# Mutating a minibinder against flavin reductase

The target is flavin reductase from Eubacteriales.

Target sequence: MIFCLAKEERSCYNRLIMQGKAGPQMEKKNMLVLFGSPRPHGATALLLRTFLQKVDPEAIQVTTFDAYRGNYHPCTACGYCQTHEACVFHDLDEFDRELRAADYLVIAAPVYHMSFPAPCKAVMDRWQRYFEARFAMGIRPPIEKPKTAAFLTAYGSSNPEGAHMMTRQLELAFTVMNTKLEHVVEWPHTDRTGTTEIPPEVMEKAHQAALAMTEKT

Starting binder sequence: GDEEEAAERARVLKQAGVHAMEILIERDVDIEPQEVEQIFDLLEAFIERRGPRAIDPDDLRDIARALVEAALEGPDVDPDRIDEIAEVLARAS

Predicted structure:
């Protein structure tokens, strides 16, 4: 039985996949995807699916968190995580567990106003708890398992400034998450290419990033 | 007491940590997560050895830069090296 992610129940699908349906395949690596697009069939989604074509499902279990279908609070700057290894809100506890278990982290998001879409950024803002774990609580490191990351982004114009700014934001956040951003795959000019067919050059970059990422562990 | 000193260390460490994080991004270096943690450990060791109240807040970014660059140059930076770096920075100001 597969739990469908409804408006607030996306995590049930992910939880079923995680609850040991892996069986004795043993030593599968874990990939967590943060899907930060409102369009399940747009360019960002196609870019992610293209990347995943080269991720071996027999070797790697993929869990996808849909930022637009979750029901969670943004960070309220309440300060609770300065003295507790937790957020005051529990609506992303499963995301935290998945993040801690992941060998690979993939961020897939379009460029909205030179930045991440708001729901995606709301998830990222909740990573403040890892900064506070490291520097207020002295937890070394805040997330014990090292991971490598890829950033997949699509945008309408020819200007890469938004993707560059988003890359910097991820690099900064990752310093307290035991994570190295190793791959950035960009699909520019979607206003011209359309969003239904991925250009061959972009497809090749996405495939090479996935292969390079998953062979380094 | 001890709680007040620990709170002061945490406050100074957070400021130094932000500086180090920003410096790493500015340098755009190929660095492994384990090396980033070593840099944060160096910041923490420096603050503990000097005492948080002995550190001029205006020097903190320069201190963070010196520690980041020392960590990037060599495979090992030990606590005695931290004291040497601190003394050089203090004399330059």

Every structure and outcome here comes from computer prediction, and none has been confirmed by experiment.

Variant 1. E44D shortens Glu44 in the binder's second helix, which forms salt bridges with target Arg134 and Arg140. Predicted affinity is higher than for the starting design, so this becomes the reference, the design that later variants build on and are compared with. Asp44 keeps both bridges and also packs against Arg140, while binder Glu37 and Phe40 gain contacts with Arg134. The shorter acid may let the helix sit closer.

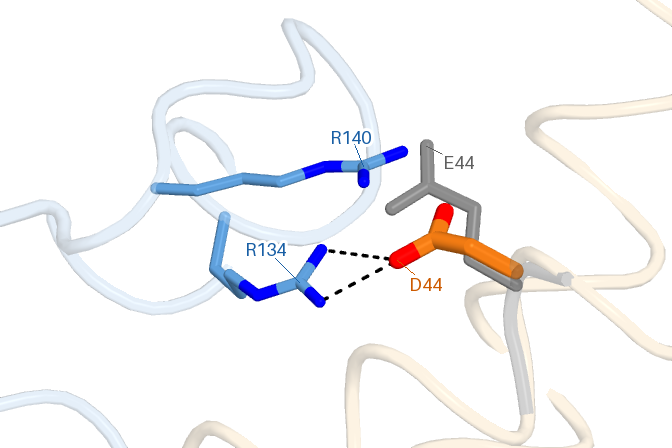
E44D beside target Arg134 and Arg140, with the old side chain gray, the new one orange and target residues blue. In every panel, a dashed line is a polar contact in that particular model; some don't hold up in repeat predictions, and the text doesn't count them.

Variant 2. K14I replaces Lys14 in the first helix, which lies against target Phe131 and Phe135 and pairs with Glu132. The mutation is expected to hurt and is dropped. Ile14 touches both rings and target Ala136, but the added nonpolar contact apparently cannot repay the lost salt bridge.

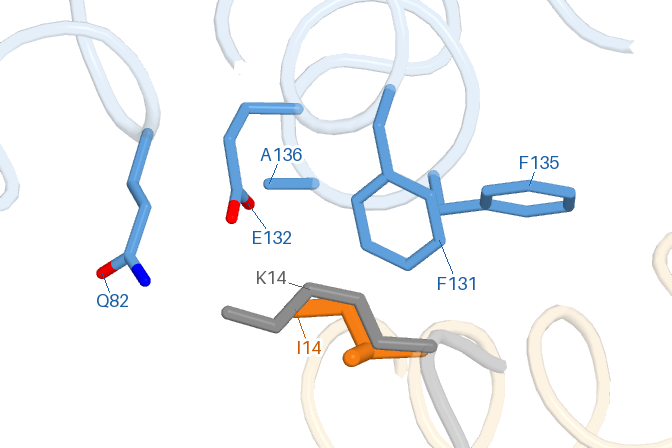
K14I with target Phe131, Glu132, Phe135 and Ala136.

Variant 3. I25Y puts an aromatic ring in the first helix where Ile25 meets target Arg168, Glu171 and Leu172. Predicted affinity is much lower, and the reference stands. Tyr25 makes a backbone hydrogen bond to Arg168 but loses Glu171, suggesting that the ring fits this site poorly.

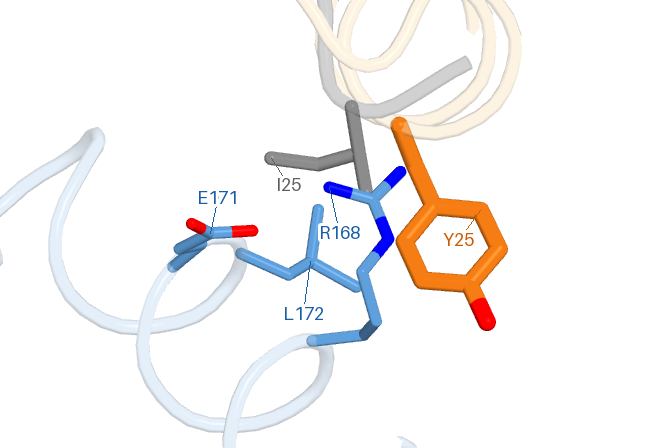
I25Y with target Arg168, Glu171 and Leu172.

Variant 4. M21Q+I25V trims that same isoleucine and replaces nearby Met21, which rests on target Phe131, Leu172 and Val176. The pair is expected to help, and both mutations enter the reference. Gln21 gives up Val176 but hydrogen bonds to target Thr175 and the Leu172 backbone, while Val25 keeps the isoleucine's partners. The new hydrogen bonds are a plausible cause, though this variant cannot separate the two mutations.

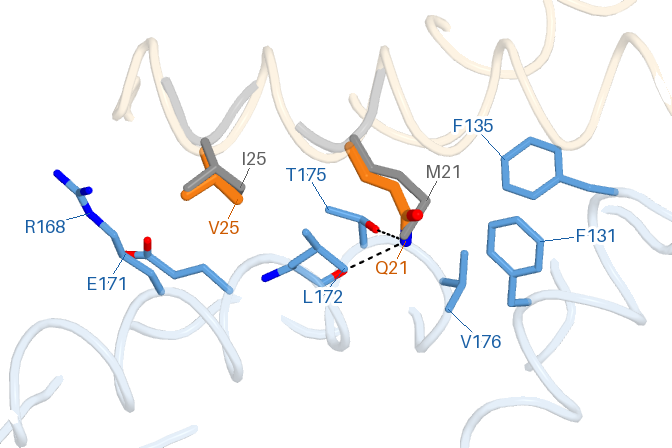
M21Q+I25V with target Phe131, Arg168, Leu172, Thr175 and their neighbors.

Variant 5. D41P removes a second-helix aspartate that bridges to target Arg134 and Arg140. Predicted affinity is lower, so Asp41 stays. Pro41 only grazes the arginines, and binder Glu37 loses its packing and salt bridge with Arg134. Proline lacks the backbone NH needed for helical hydrogen bonding and may distort this stretch.

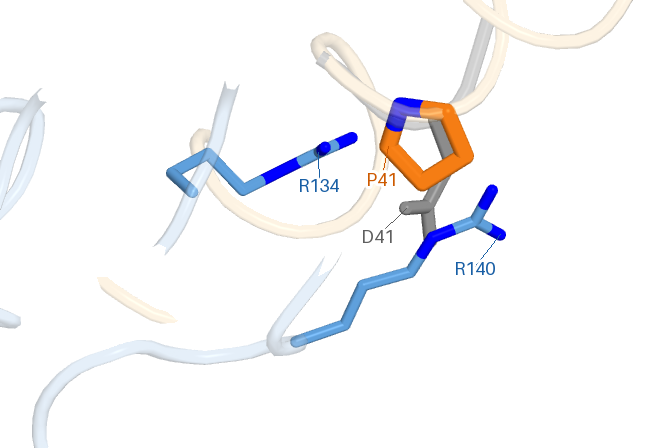
D41P with target Arg134 and Arg140.

Variant 6. I31L+D44Y alters loop residue Ile31, which brushes target Lys180, and Asp44, the partner of target Arg134 and Arg140. The combination is expected to hurt and is set aside. Leu31 remains peripheral. Tyr44 lies against Arg140 without either salt bridge, and binder Phe40 loses its backbone hydrogen bond to Arg134. The missing charge is the likelier cause.

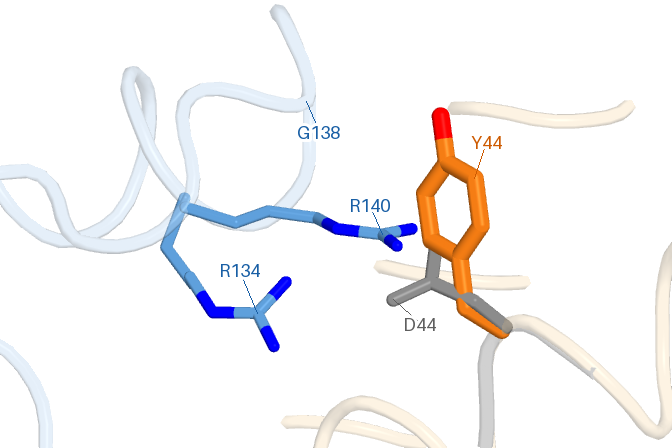
D44Y with target Arg134, Gly138 and Arg140.

Variant 7. F40K+D44E lengthens the arginine-bound Asp44 and replaces Phe40, a second-helix residue that contacts target Arg134, Phe135 and Thr175. Predicted affinity is far lower, and neither mutation is kept. The binder cannot be placed reliably, so its new contacts are unknown. Swapping a ring for a positive charge beside Arg134 is plausibly costly.

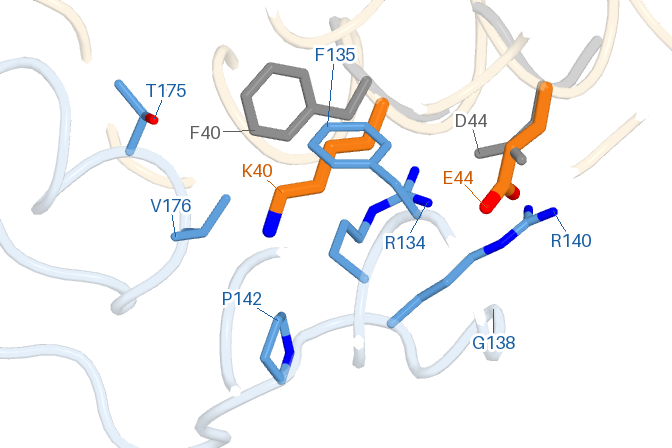
F40K+D44E laid onto the earlier design's pose, with target Arg134, Phe135, Arg140 and Thr175.

Variant 8. L13M+G17M puts two methionines in the first helix, where Leu13 rests on target Phe135 and Gly17 hardly reaches it. This is expected to hurt badly, leaving the reference unchanged. Met17 now meets Phe135, but Met13 has no stable contact and binder Phe40 stops packing against target Arg134. Added bulk at position 17 may crowd its neighbors.

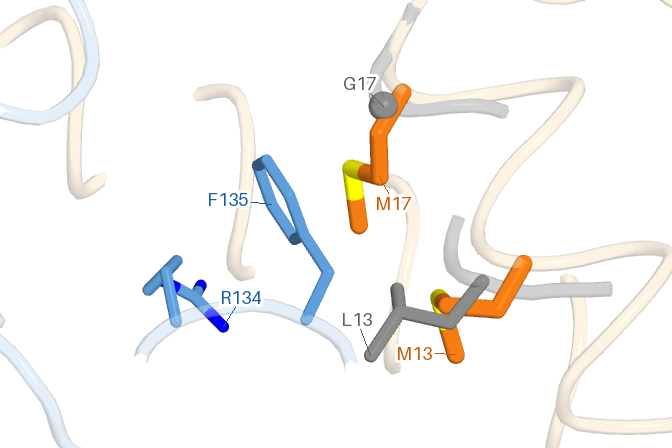
L13M+G17M with target Arg134 and Phe135.

Variant 9. K14M+V25Q replaces the lysine paired with target Glu132 and the valine against target Arg168, Glu171 and Leu172. With lower predicted affinity, the variant is discarded. Met14 preserves the nonpolar contacts but not the salt bridge. Gln25 hydrogen bonds to the Arg168 backbone yet leaves Glu171 and Leu172, and binder Gln21 loses its bond to Leu172. Either mutation could be responsible.

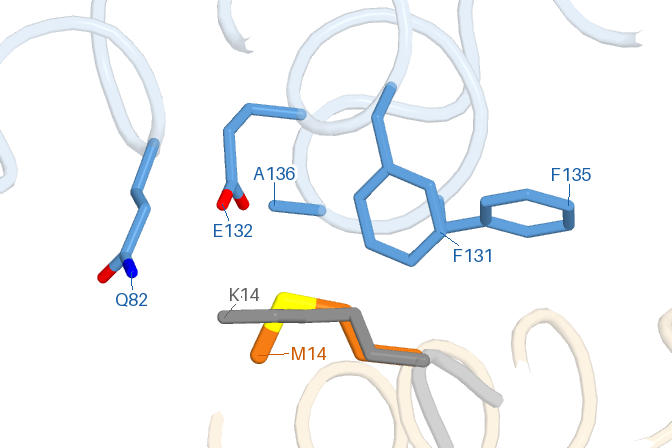
K14M with target Phe131, Glu132, Phe135 and Ala136.

Variant 10. F40V+D44W exchanges the ring against target Arg134, Phe135 and Thr175 for a small branched side chain, and the acid bridging Arg134 and Arg140 for a large aromatic one. Predicted affinity is much lower, and the reference holds. No dependable bound arrangement emerges, so contacts cannot explain the result, though losing both ring and charge is a reasonable suspect.

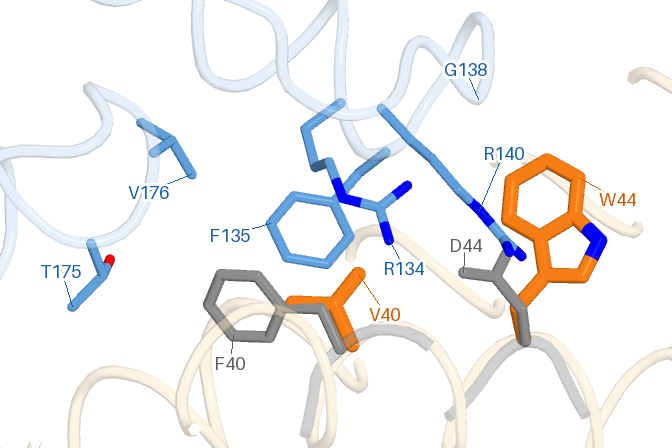
F40V+D44W with target Arg134, Phe135, Arg140 and Thr175.

Variant 11. L24M+F40A changes first-helix Leu24, which has no consistent target contact, and removes the Phe40 ring from beside target Arg134, Phe135 and Thr175. The pair is expected to hurt greatly and is rejected. Again the binder's placement is uncertain. Loss of the ring seems the likelier cause, but Met24 could contribute.

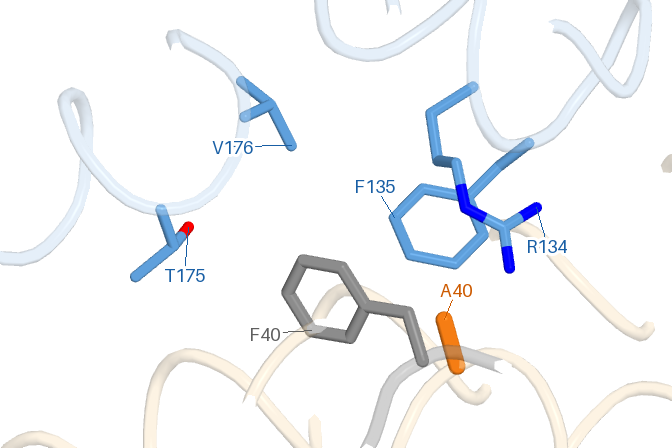
F40A with target Arg134, Phe135, Thr175 and Val176.

Variant 12. I31L+V36M combines the loop mutation near target Lys180 with a longer side chain at second-helix Val36, which touches target Thr175. Predicted affinity is lower, so neither is retained. Leu31 stays marginal and Met36 still meets Thr175, but binder Phe40 loses its packing against target Arg134. Methionine may nudge that ring, one helical turn away.

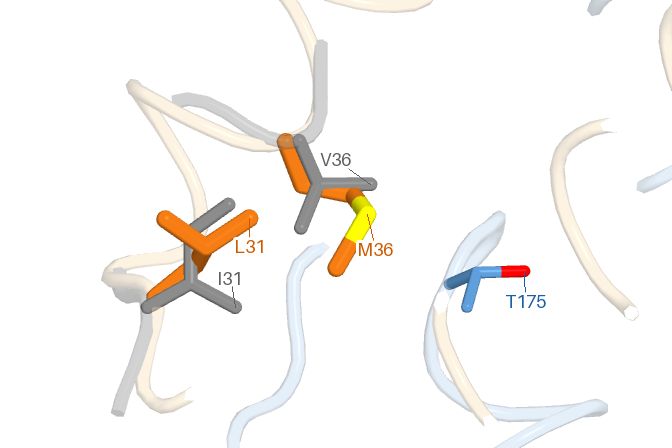
I31L+V36M with target Thr175.

Variant 13. A10I+P79A enlarges first-helix Ala10, which just reaches target Phe135 and Ala136, and replaces fourth-helix Pro79, which has no lasting target contact. Predicted affinity is higher, making this the new reference. Ile10 packs against Ala136, while Ala79 remains off the interface. The gain could reflect added nonpolar contact, a more regular fourth helix, or both.

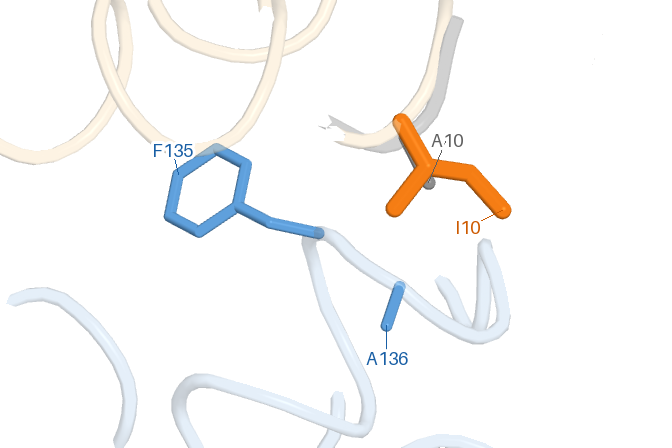
A10I with target Phe135 and Ala136.

Variant 14. V25I restores the original isoleucine where Val25 contacts target Arg168, Glu171 and Leu172. Predicted affinity is essentially unchanged, and Val25 stays. Ile25 keeps those partners and adds a backbone hydrogen bond to Arg168, which also gains a salt bridge from binder Asp28, without evident benefit. Both branched residues seem to fit, which points to M21Q as the useful mutation in variant 4.

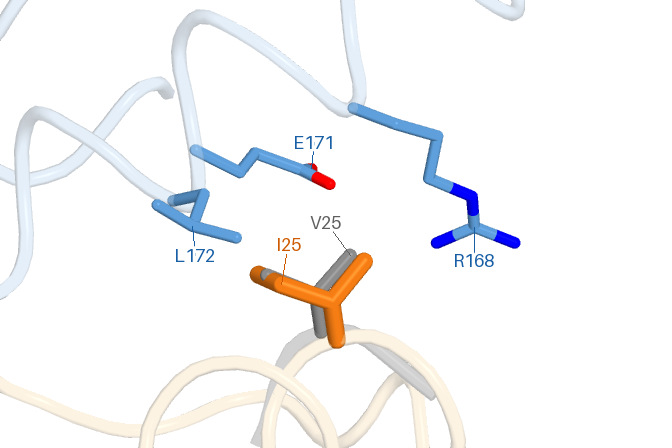
V25I with target Arg168, Glu171 and Leu172.

Variant 15. F40A, now alone, removes the ring that lies against target Arg134, Phe135 and Thr175. It is expected to hurt severely and is not adopted. Ala40 retains the backbone hydrogen bond to Arg134 and touches Phe135, but no longer packs against Arg134 or Thr175. The ring's broad contact therefore appears central to the interface.

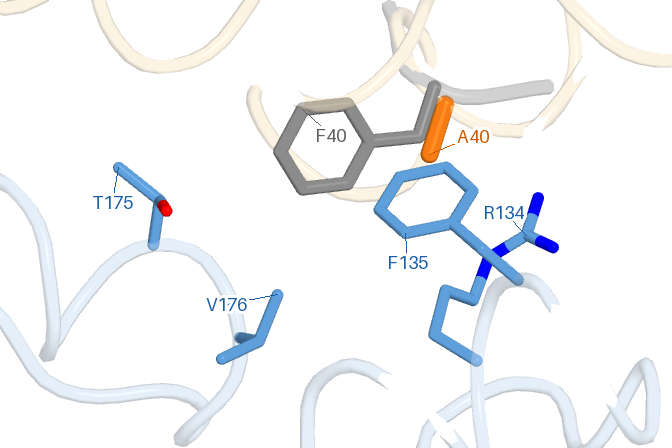
F40A with target Arg134, Phe135, Thr175 and Val176.

Variant 16. K14F+F40W enlarges that ring and replaces the lysine that contacts target Phe131, Glu132 and Phe135. Predicted affinity is far lower, so the reference remains. Trp40 keeps the phenylalanine's contacts and adds a hydrogen bond to the target Thr175 backbone, while Phe14 loses Phe135 and the salt bridge. Those losses may combine with strain from the larger ring, but neither mutation is tested alone.

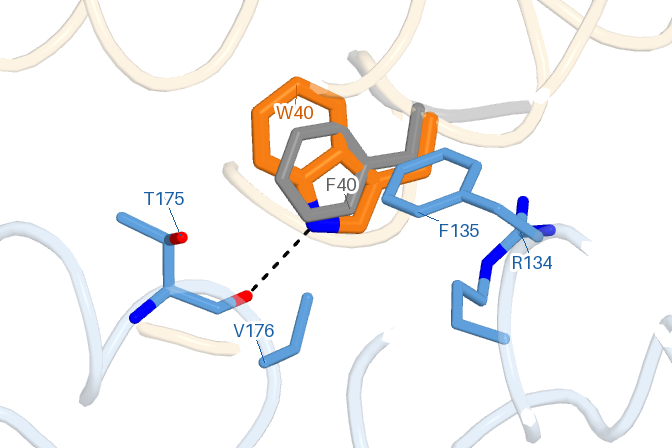
F40W with target Arg134, Phe135, Thr175 and Val176.

Variant 17. D41E lengthens Asp41, which pairs with target Arg134 and Arg140. The expected effect is neutral, and Asp41 is kept. Glu41 scarcely reaches either arginine, so these bridges seem dispensable. The penalty for proline here more likely came from disturbing the helix or binder Glu37.

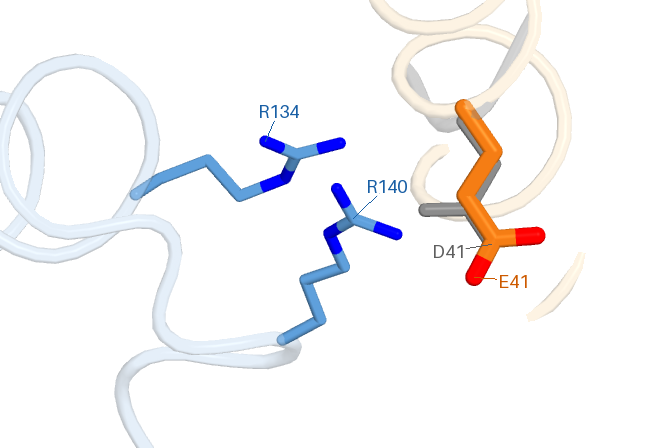
D41E with target Arg134 and Arg140.

Variant 18. K14V+P33H replaces the lysine bridged to target Glu132 and the second-helix proline that nestles against target Asn178, Thr179 and Lys180. Together they are expected to hurt, and neither is carried forward. Val14 touches target Phe131, Phe135 and Ala136 without a salt bridge, while His33 retains only Asn178. Both losses may matter.

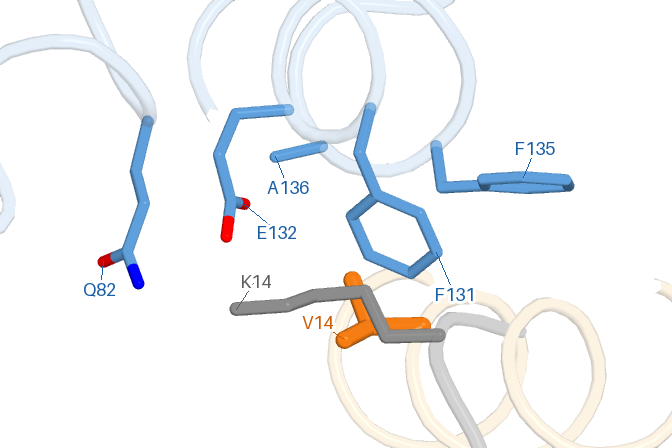
K14V with target Phe131, Glu132, Phe135 and Ala136.

The best design is variant 13, which carries A10I+M21Q+I25V+E44D+P79A. Its predicted affinity is far higher than that of the starting design, and its interface is modelled with confidence.

Final binder sequence: GDEEEAAERIRVLKQAGVHAQEILVERDVDIEPQEVEQIFDLLDAFIERRGPRAIDPDDLRDIARALVEAALEGPDVDADRIDEIAEVLARAS

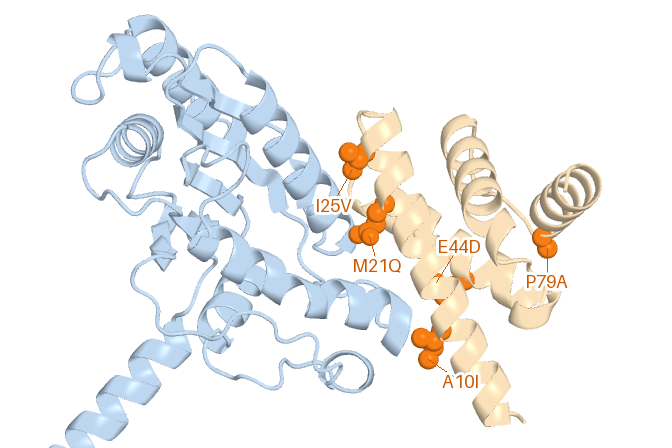
The final complex, with the target pale blue, the binder pale orange and side chains that differ from the start as orange spheres.

Against this target, the predictions favor a binder with phenylalanine at position 40, lying across target Arg134, Phe135 and Thr175. Nearby acids complement target Arg134 and Arg140: aspartate is preferred to glutamate at binder position 44, either serves at 41, and Glu37 supplies another salt bridge. On the first helix, the predictions favor Lys14, which combines packing with a charge pair to target Glu132, and valine or isoleucine at 25. Binder Gln21, hydrogen bonded to target Leu172 and Thr175, and Ile10, against target Ala136, also look useful, although each arrived with a second mutation.

The predictions argue against removing the binder's Phe40 ring, trading Lys14 for a nonpolar residue, or placing tyrosine at 25 or proline at 41. Less directly, paired mutations caution against aromatic residues at 44, extra bulk at 17 or 36, and replacing Pro33.